Fitting a nanobody to a DUF4258 protein

A surface that mixes exposed aromatic rings with acidic, basic and neutral polar groups poses an awkward chemical problem. A binder has to cover the rings while providing partners for the polar groups that it cuts off from water. The site considered here, on a DUF4258 domain-containing protein from Burkholderiales, was such a surface, and the binder was a nanobody (VHH). All structures and binding changes came from a prediction model and its scoring of the interface, with nothing measured at the bench.

The target sequence, possibly one domain of the full protein: MNDANMLRIIRDLAKKTENVFIESHAKKRMRQRNITRTQVYACLLKGVIDESAHENIRGNWKCTLRHHHAGDLIRVTAAIEKDDNGDWIAVVTVF

The starting nanobody: QVQLQESGGGLVQAGGSLRLSCAASERGRFPFSMGWFRQGPGKEREFAAAIDPNGDSIYYADSVKGRFTISRDNDKNTVYLQMNSLKPDDTAVYYCAALRRGVSALYFTESNIQYWGQGTQVTVSS

Folding the sequences together gives this model.
Amino acid sequence: MNDANMLRIIRDLAKKTENVFIESHAKKRMRQRNITRTQVYACLLKGVIDESAHENIRGNWKCTLRHHHAGDLIRVTAAIEKDDNGDWIAVVTVF
Amino acid sequence: QVQLQESGGGLVQAGGSLRLSCAASERGRFPFSMGWFRQGPGKEREFAAAIDPNGDSIYYADSVKGRFTISRDNDKNTVYLQMNSLKPDDTAVYYCAALRRGVSALYFTESNIQYWGQGTQVTVSS
């Protein structure tokens, strides 16, 4: 999967926040860095590739997006996950 | 293969409180909108409360609004229903449910349910 397709899929999925699942580690980082869910969603919807799409050992595609939101630079590492009910976004970490 | 297991039901006096829990058997992530239906004696099953996967959107039936609070802990894949100021009319079997993935908690209807719990009895005595 190339970066352009990865970004398109992420943006389509993130239009509905019920397709986005923020993992425990990402939640911890959000508290530590005072990053809001609004900023994370904005990064998924409007961000640009910061670390290129790559497939992990489990076959799931990951990338890192970056976005300036309200003066803050936000980076989100997201994976596209698949199950019998369709695709969804796992937010793995933020920084 | 996902199982939803309710707990916390029982007998309580009117005006009292109970907290229901519903744990999904999935060890990993459980990215589903979840919520509760209830069915009183001789009544149709009705919506009570629903919550999206990250807690951004929460919906209540008018009959429970202000008295019931839904929440979730995604580290435990568990949804909770805190029930305060209980009335005899709240007597029902409470069913935990999860929507098909990608469906908003706003559309928490039986036709959209992917997983059902077995139900837990709540009885409110006067």

Residues were numbered sequentially along each chain, not by an antibody convention. In the starting model, the binder's CDR1 laid Arg29 and Pro31 against target Phe21 and Trp88, and Arg29 also formed salt bridges with target Glu23 and Glu81. In CDR2, Asn54 hydrogen-bonded to the target backbone at Val20 and Ile22, while Asp56 paired with target Arg37. In CDR3, Arg101 paired with target Asp83 and lay against Asn85 and Trp88. This nanobody served as the initial working design, the best so far, against which a variant was compared.

The first variant changed Gly102 to Lys in CDR3, and predicted binding was weaker. The glycine had only grazed target Glu18 and Asn19, and with lysine the model could not place the binder reliably. A nearby glutamate might seem to invite a positive charge, but the loop may have needed glycine's small size or backbone freedom. The edit was dropped.

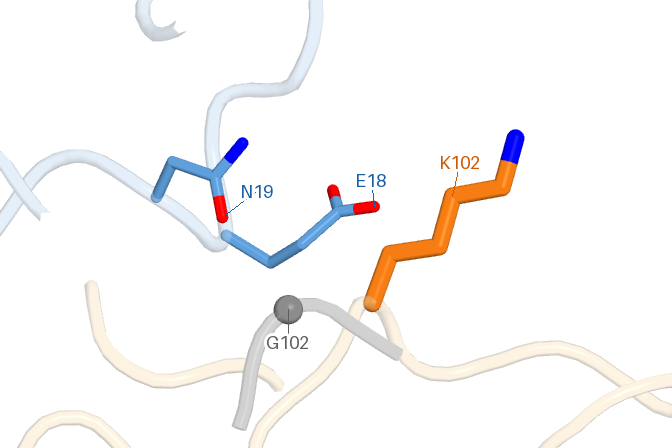
Gly102 to Lys, overlaid on the earlier pose near target Glu18 and Asn19, with the old side chain in gray, the new one in orange and target residues in blue. Each close-up shows one of several predicted models, with close polar atoms joined by dashes; the discussion ignores those that don't recur across predictions.

Changing Pro31 to Trp in CDR1 together with Arg101 to Tyr in CDR3 was predicted to impair binding, and neither edit was kept. Both original residues had rested on target Trp88, with the proline also touching Phe21 and the arginine pairing with Asp83. No dependable pose emerged. Crowding by tryptophan or loss of the arginine's charge could each have been responsible.

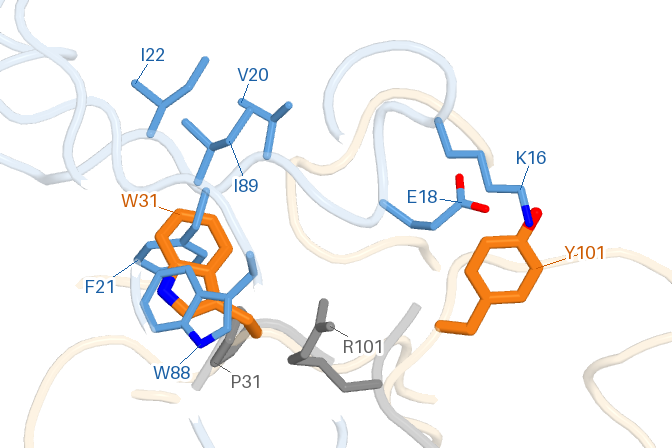
Pro31 to Trp and Arg101 to Tyr, overlaid on the earlier pose near target Glu18, Phe21 and Trp88.

Pro53 to Phe, in CDR2, was inferior by the score and was discarded. The compact proline had lain against target Glu18, whereas the variant had no well-defined binding position. The larger aromatic side chain may have fitted poorly there.

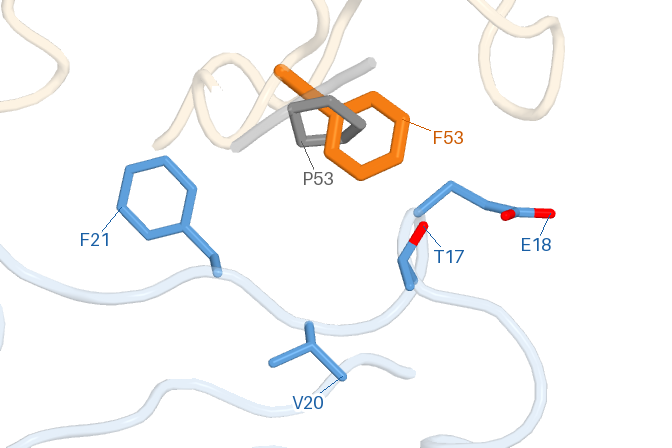
Pro53 to Phe beside target Thr17, Glu18, Val20 and Phe21.

With Gly102 to Ser, predicted affinity was lower, so the starting design remained in place. The light contact with target Glu18 and Asn19 gave way to an uncertain pose. Since serine is small and neutral, lysine's length and charge seemed insufficient to explain the trouble at this position.

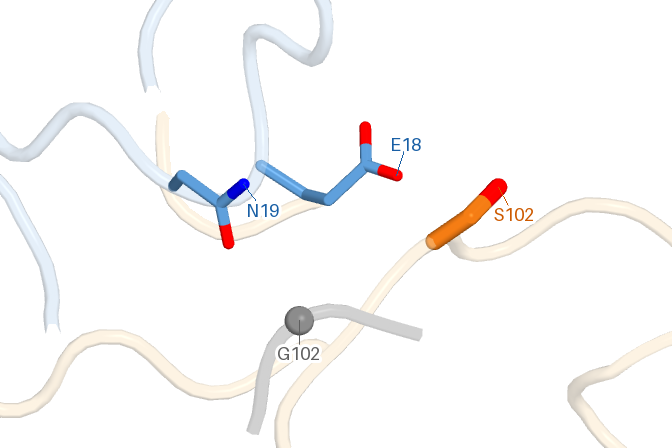
Gly102 to Ser, overlaid on the earlier pose beside target Glu18 and Asn19.

The next variant combined Arg29 to Pro in CDR1 with Pro53 to Leu in CDR2. Predicted binding was much stronger, and this became the working design. Pro29 still touched target Phe21, but gave up the arginine's Trp88 contact and salt bridges while removing a positive charge near target Arg58. Leu53 kept the Glu18 contact and also reached Phe21, a natural partner for an aliphatic side chain.

The surrounding interface shifted too. Binder Phe32 and Tyr115 engaged target Asn85, Asn54 gained a backbone hydrogen bond to target Lys27, and Asn54 and Asp56 lost contact with target Tyr41. Leucine's added packing was a plausible contributor, but the gain could not be assigned to either edit alone.

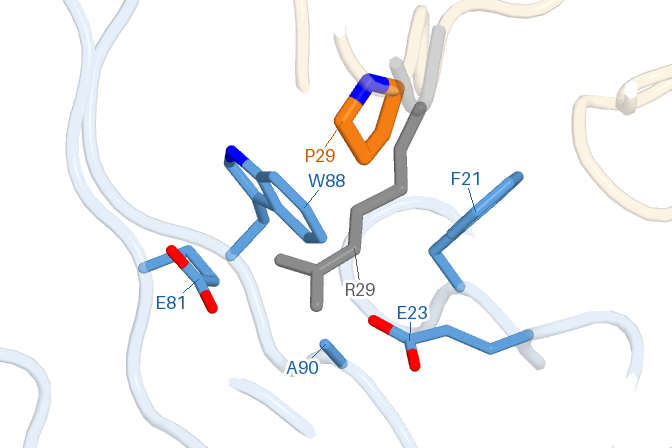
Arg29 to Pro among target Phe21, Glu23, Glu81 and Trp88.

Phe32 to Tyr, in CDR1, was predicted to improve binding and was carried forward. Phenylalanine had simply lain against target Asn85, whereas tyrosine hydrogen-bonded to it. The added hydroxyl probably suited this polar loop well enough to outweigh a lost hydrogen bond between binder Arg101 and the backbone of target Gly86.

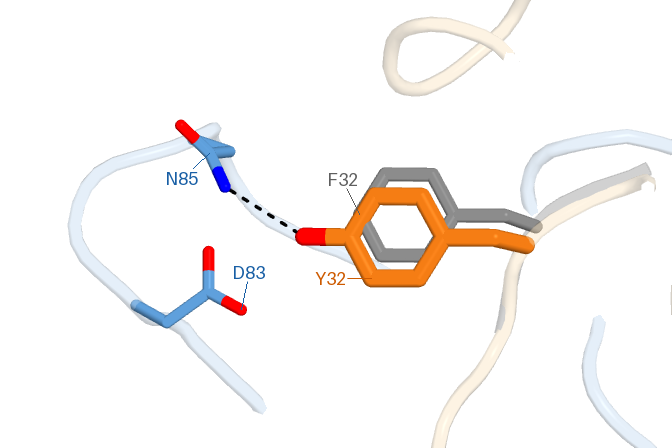
Phe32 to Tyr beside target Asp83 and Asn85.

Leu53 to Phe gave a far lower predicted affinity, and leucine stayed. In place of leucine's packing against target Glu18 and Phe21, the model found no convincing arrangement. Both side chains are hydrophobic, which suggested that shape mattered: a rigid, flat ring might not fit where a smaller branched chain did.

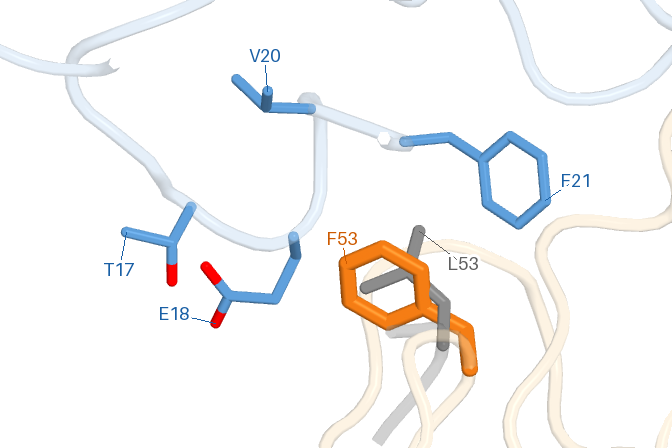
Leu53 to Phe beside target Thr17, Glu18, Val20 and Phe21.

Tyr32 to Thr, made with Asn54 to Glu in CDR2, was greatly inferior by the score, and both were rejected. Tyr32 had bonded to target Asn85, and Asn54 to Lys27 and the backbone of Val20 and Ile22. The variant could not be docked with confidence. Threonine has much less reach than tyrosine, and a glutamate side chain cannot donate hydrogen bonds as asparagine does, so either might have been at fault.

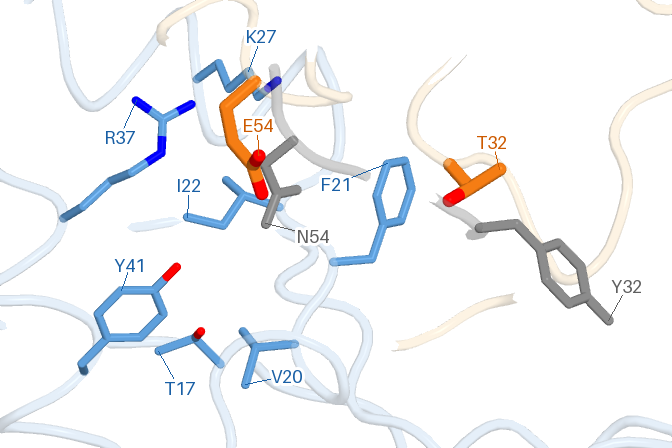
Tyr32 to Thr and Asn54 to Glu, shown with target Val20, Ile22, Lys27, Arg37 and Tyr41.

Tyr115 to Thr, in CDR3, weakened predicted binding and was not retained. The tyrosine's hydrogen bond to target Asn85 disappeared, and threonine made no lasting contact, presumably because its hydroxyl fell short. Binder Arg101 regained packing against Asn85, which apparently did not compensate.

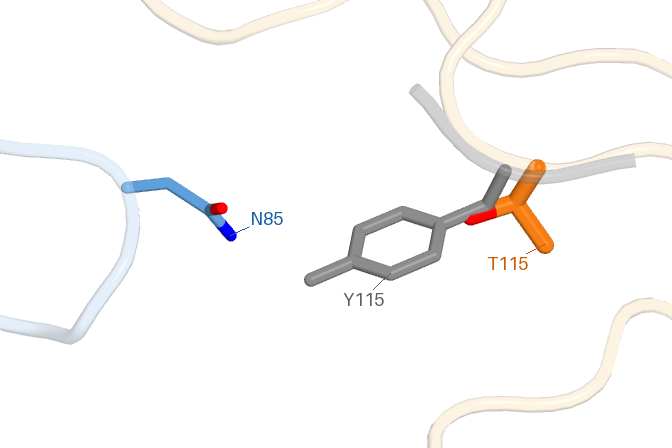
Tyr115 to Thr near target Asn85.

Tyr32 to Asn was predicted to impair binding severely, so tyrosine was kept. Where tyrosine had bonded to target Asn85, asparagine left the whole pose in doubt. Polarity alone seemed inadequate, and the ring probably served both to fill space and to deliver the hydroxyl to its partner.

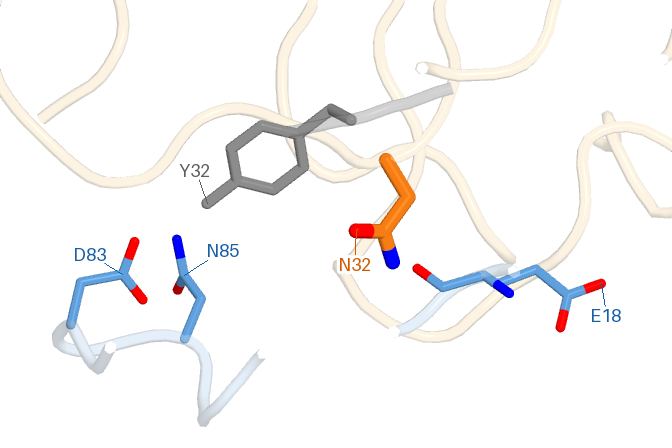
Tyr32 to Asn, overlaid on the earlier pose near target Glu18, Asp83 and Asn85.

Pro29 to Lys was superior by the score and entered the working design. Proline had touched only target Phe21. Lysine kept that contact and restored salt bridges to Glu23 and Glu81, whose attraction probably outweighed repulsion from nearby Arg58. The earlier gain with proline therefore did not mean that positive charge was unwelcome here, although lysine and arginine were never compared directly.

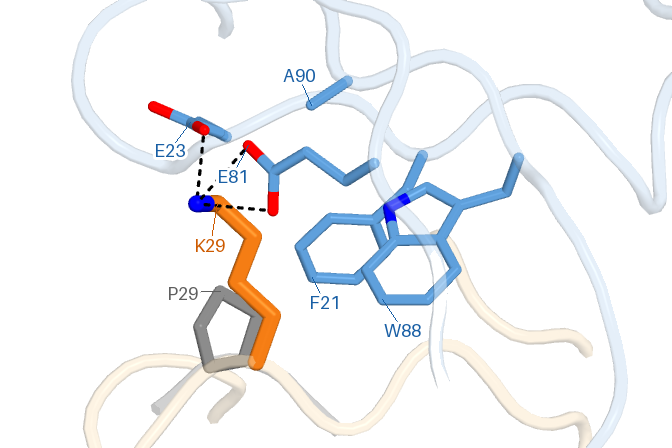
Pro29 to Lys among target Phe21, Glu23, Glu81 and Trp88.

For Leu53 to Arg, predicted binding was much weaker, and the edit was set aside. Leucine had packed against target Glu18 and Phe21, while arginine yielded no trustworthy pose despite the prospect of pairing with the glutamate. As with phenylalanine, the side chain may have been too large.

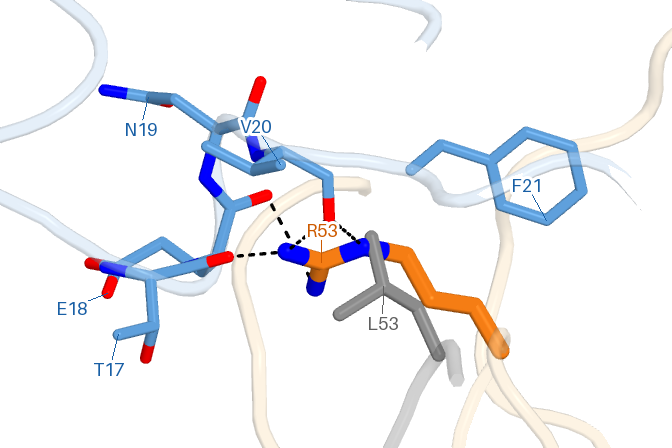
Leu53 to Arg beside target Glu18, Asn19 and Phe21.

Ser57 to Lys in CDR2, together with Ser111 to Ala in CDR3, raised predicted affinity, and both joined the working design. Neither serine had held a persistent contact. The longer Lys57 reached target Thr17 with a hydrogen bond, Ala111 remained unengaged, and binder Ser104 gained a hydrogen bond to target Glu18. Lysine offered the more visible explanation, but an indirect effect of alanine on CDR3 could not be excluded.

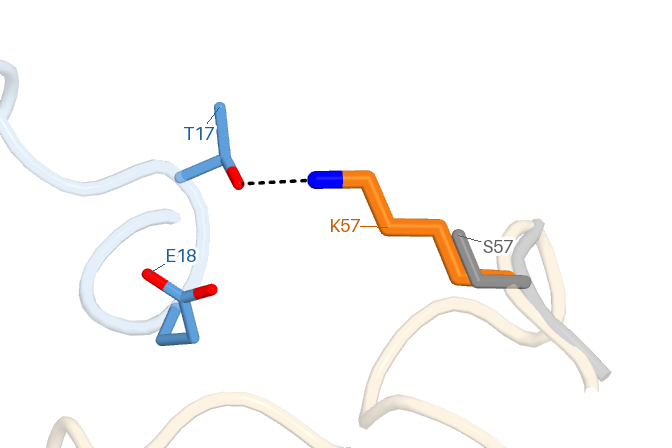
Ser57 to Lys near target Thr17 and Glu18.

Gly102 to Ser, made in this newer background, was far inferior by the score and was again discarded. Glycine had brushed target Lys16, Glu18 and Asn19, and serine left the binder without a reliable placement. Such faint contacts did not explain the large loss, which pointed instead to tight space or loop geometry.

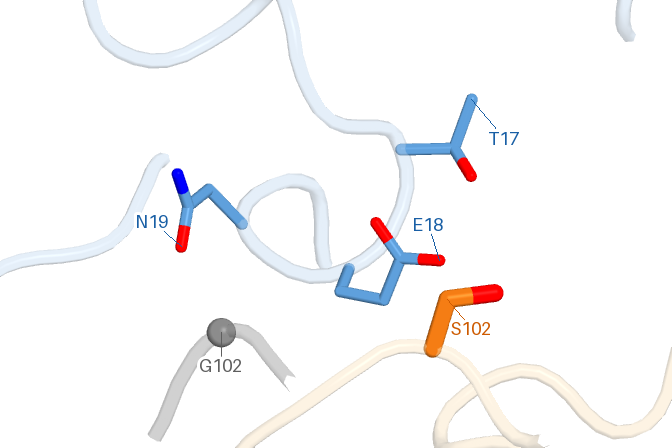
Gly102 to Ser, overlaid on the earlier pose near target Thr17, Glu18 and Asn19.

Val103 to Lys and Gln114 to Thr, both in CDR3, together lowered predicted affinity and were not adopted. Lys103 merely skimmed target Glu18, as valine had, and formed no salt bridge. Thr114 kept little of glutamine's packing against target Asn85, and binder Ser104 lost its hydrogen bond to Glu18. Either loss might have contributed.

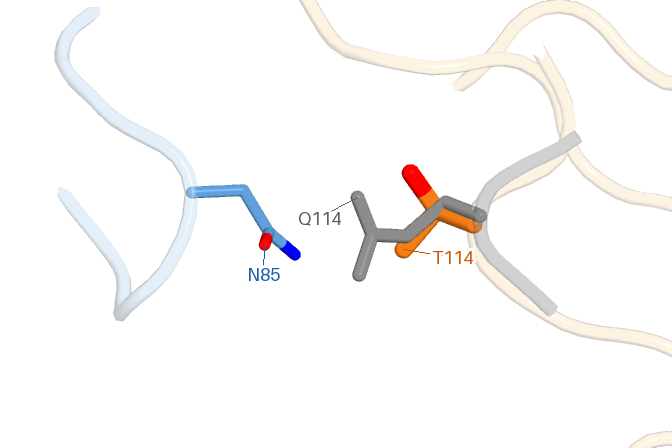
Gln114 to Thr beside target Asn85.

Tyr115 to Thr, applied to the current working design, was predicted to impair binding, and tyrosine was retained. Once more the hydrogen bond to target Asn85 vanished with nothing in its place, supporting the inference that this position needed reach.

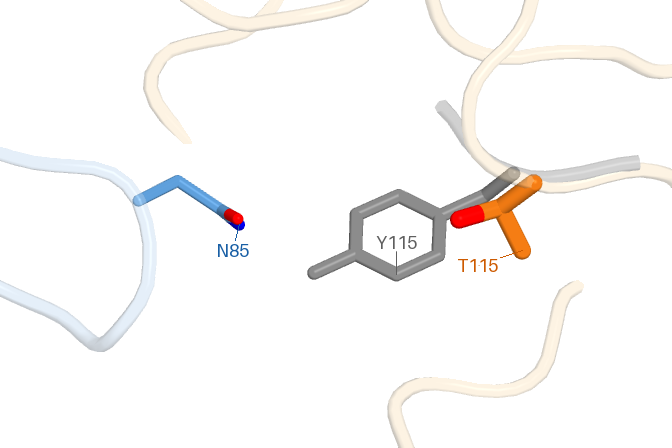
Tyr115 to Thr with target Asn85.

Tyr32 to Trp in CDR1, combined with Ser104 to Tyr in CDR3, made predicted binding much weaker, and the working design stood. Tyr32 had by now been hydrogen-bonding to both target Asp83 and Asn85, whereas tryptophan only leaned on Asn85. Tyr104 lay against target Lys16 and Glu18 but lacked serine's hydrogen bond to Glu18. Binder Lys57 also lost its bond to Thr17, and binder Asp52 came close to the like-charged Glu18. Trading hydrogen bonds for bulk appeared costly, though the two edits were not separated.

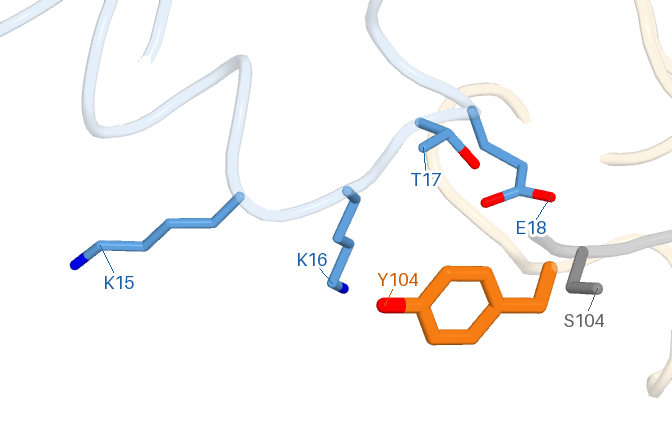
Ser104 to Tyr near target Lys15, Lys16, Thr17 and Glu18.

The best design overall carried Lys29, Tyr32, Leu53, Lys57 and Ala111 in place of the starting residues. It was far superior to the start by the score, and its interface was predicted with confidence.

Its sequence: QVQLQESGGGLVQAGGSLRLSCAASERGKFPYSMGWFRQGPGKEREFAAAIDLNGDKIYYADSVKGRFTISRDNDKNTVYLQMNSLKPDDTAVYYCAALRRGVSALYFTEANIQYWGQGTQVTVSS

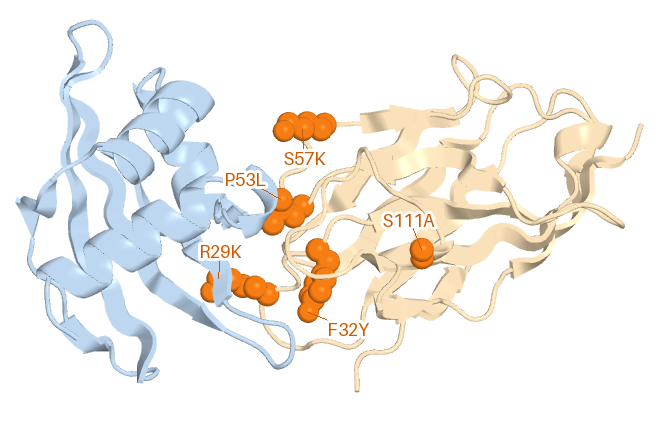
The final complex, with the target in pale blue, the binder in pale orange and side chains that differ from the start as orange spheres.

The predictions favored a binder that covered the target's aromatic patch with modestly sized side chains. Leu53, Pro31 and framework Asn74 lay against target Phe21, with Pro31 and Arg101 against Trp88. They also favored positive charge where it could reach acidic partners, as with Lys29 at target Glu23 and Glu81. Arg101 paired similarly with target Asp83, and Asp56 supplied the opposite charge for target Arg37.

The polar parts of the site appeared to want hydrogen-bonding groups of the right length. Tyrosines at binder positions 32 and 115 served the target's Asp83 and Asn85 loop, with Gln114 packed alongside. Asn54 bonded to the target backbone, Lys57 to Thr17, Ser104 to Glu18 and framework Asp75 to Ser24, although none of these was tested alone. The predictions argued most clearly against replacing Gly102, putting phenylalanine or arginine at position 53, or shortening either tyrosine. None of the positive charges introduced at positions 53, 102 and 103 came with a predicted gain, despite the nearness of target Glu18.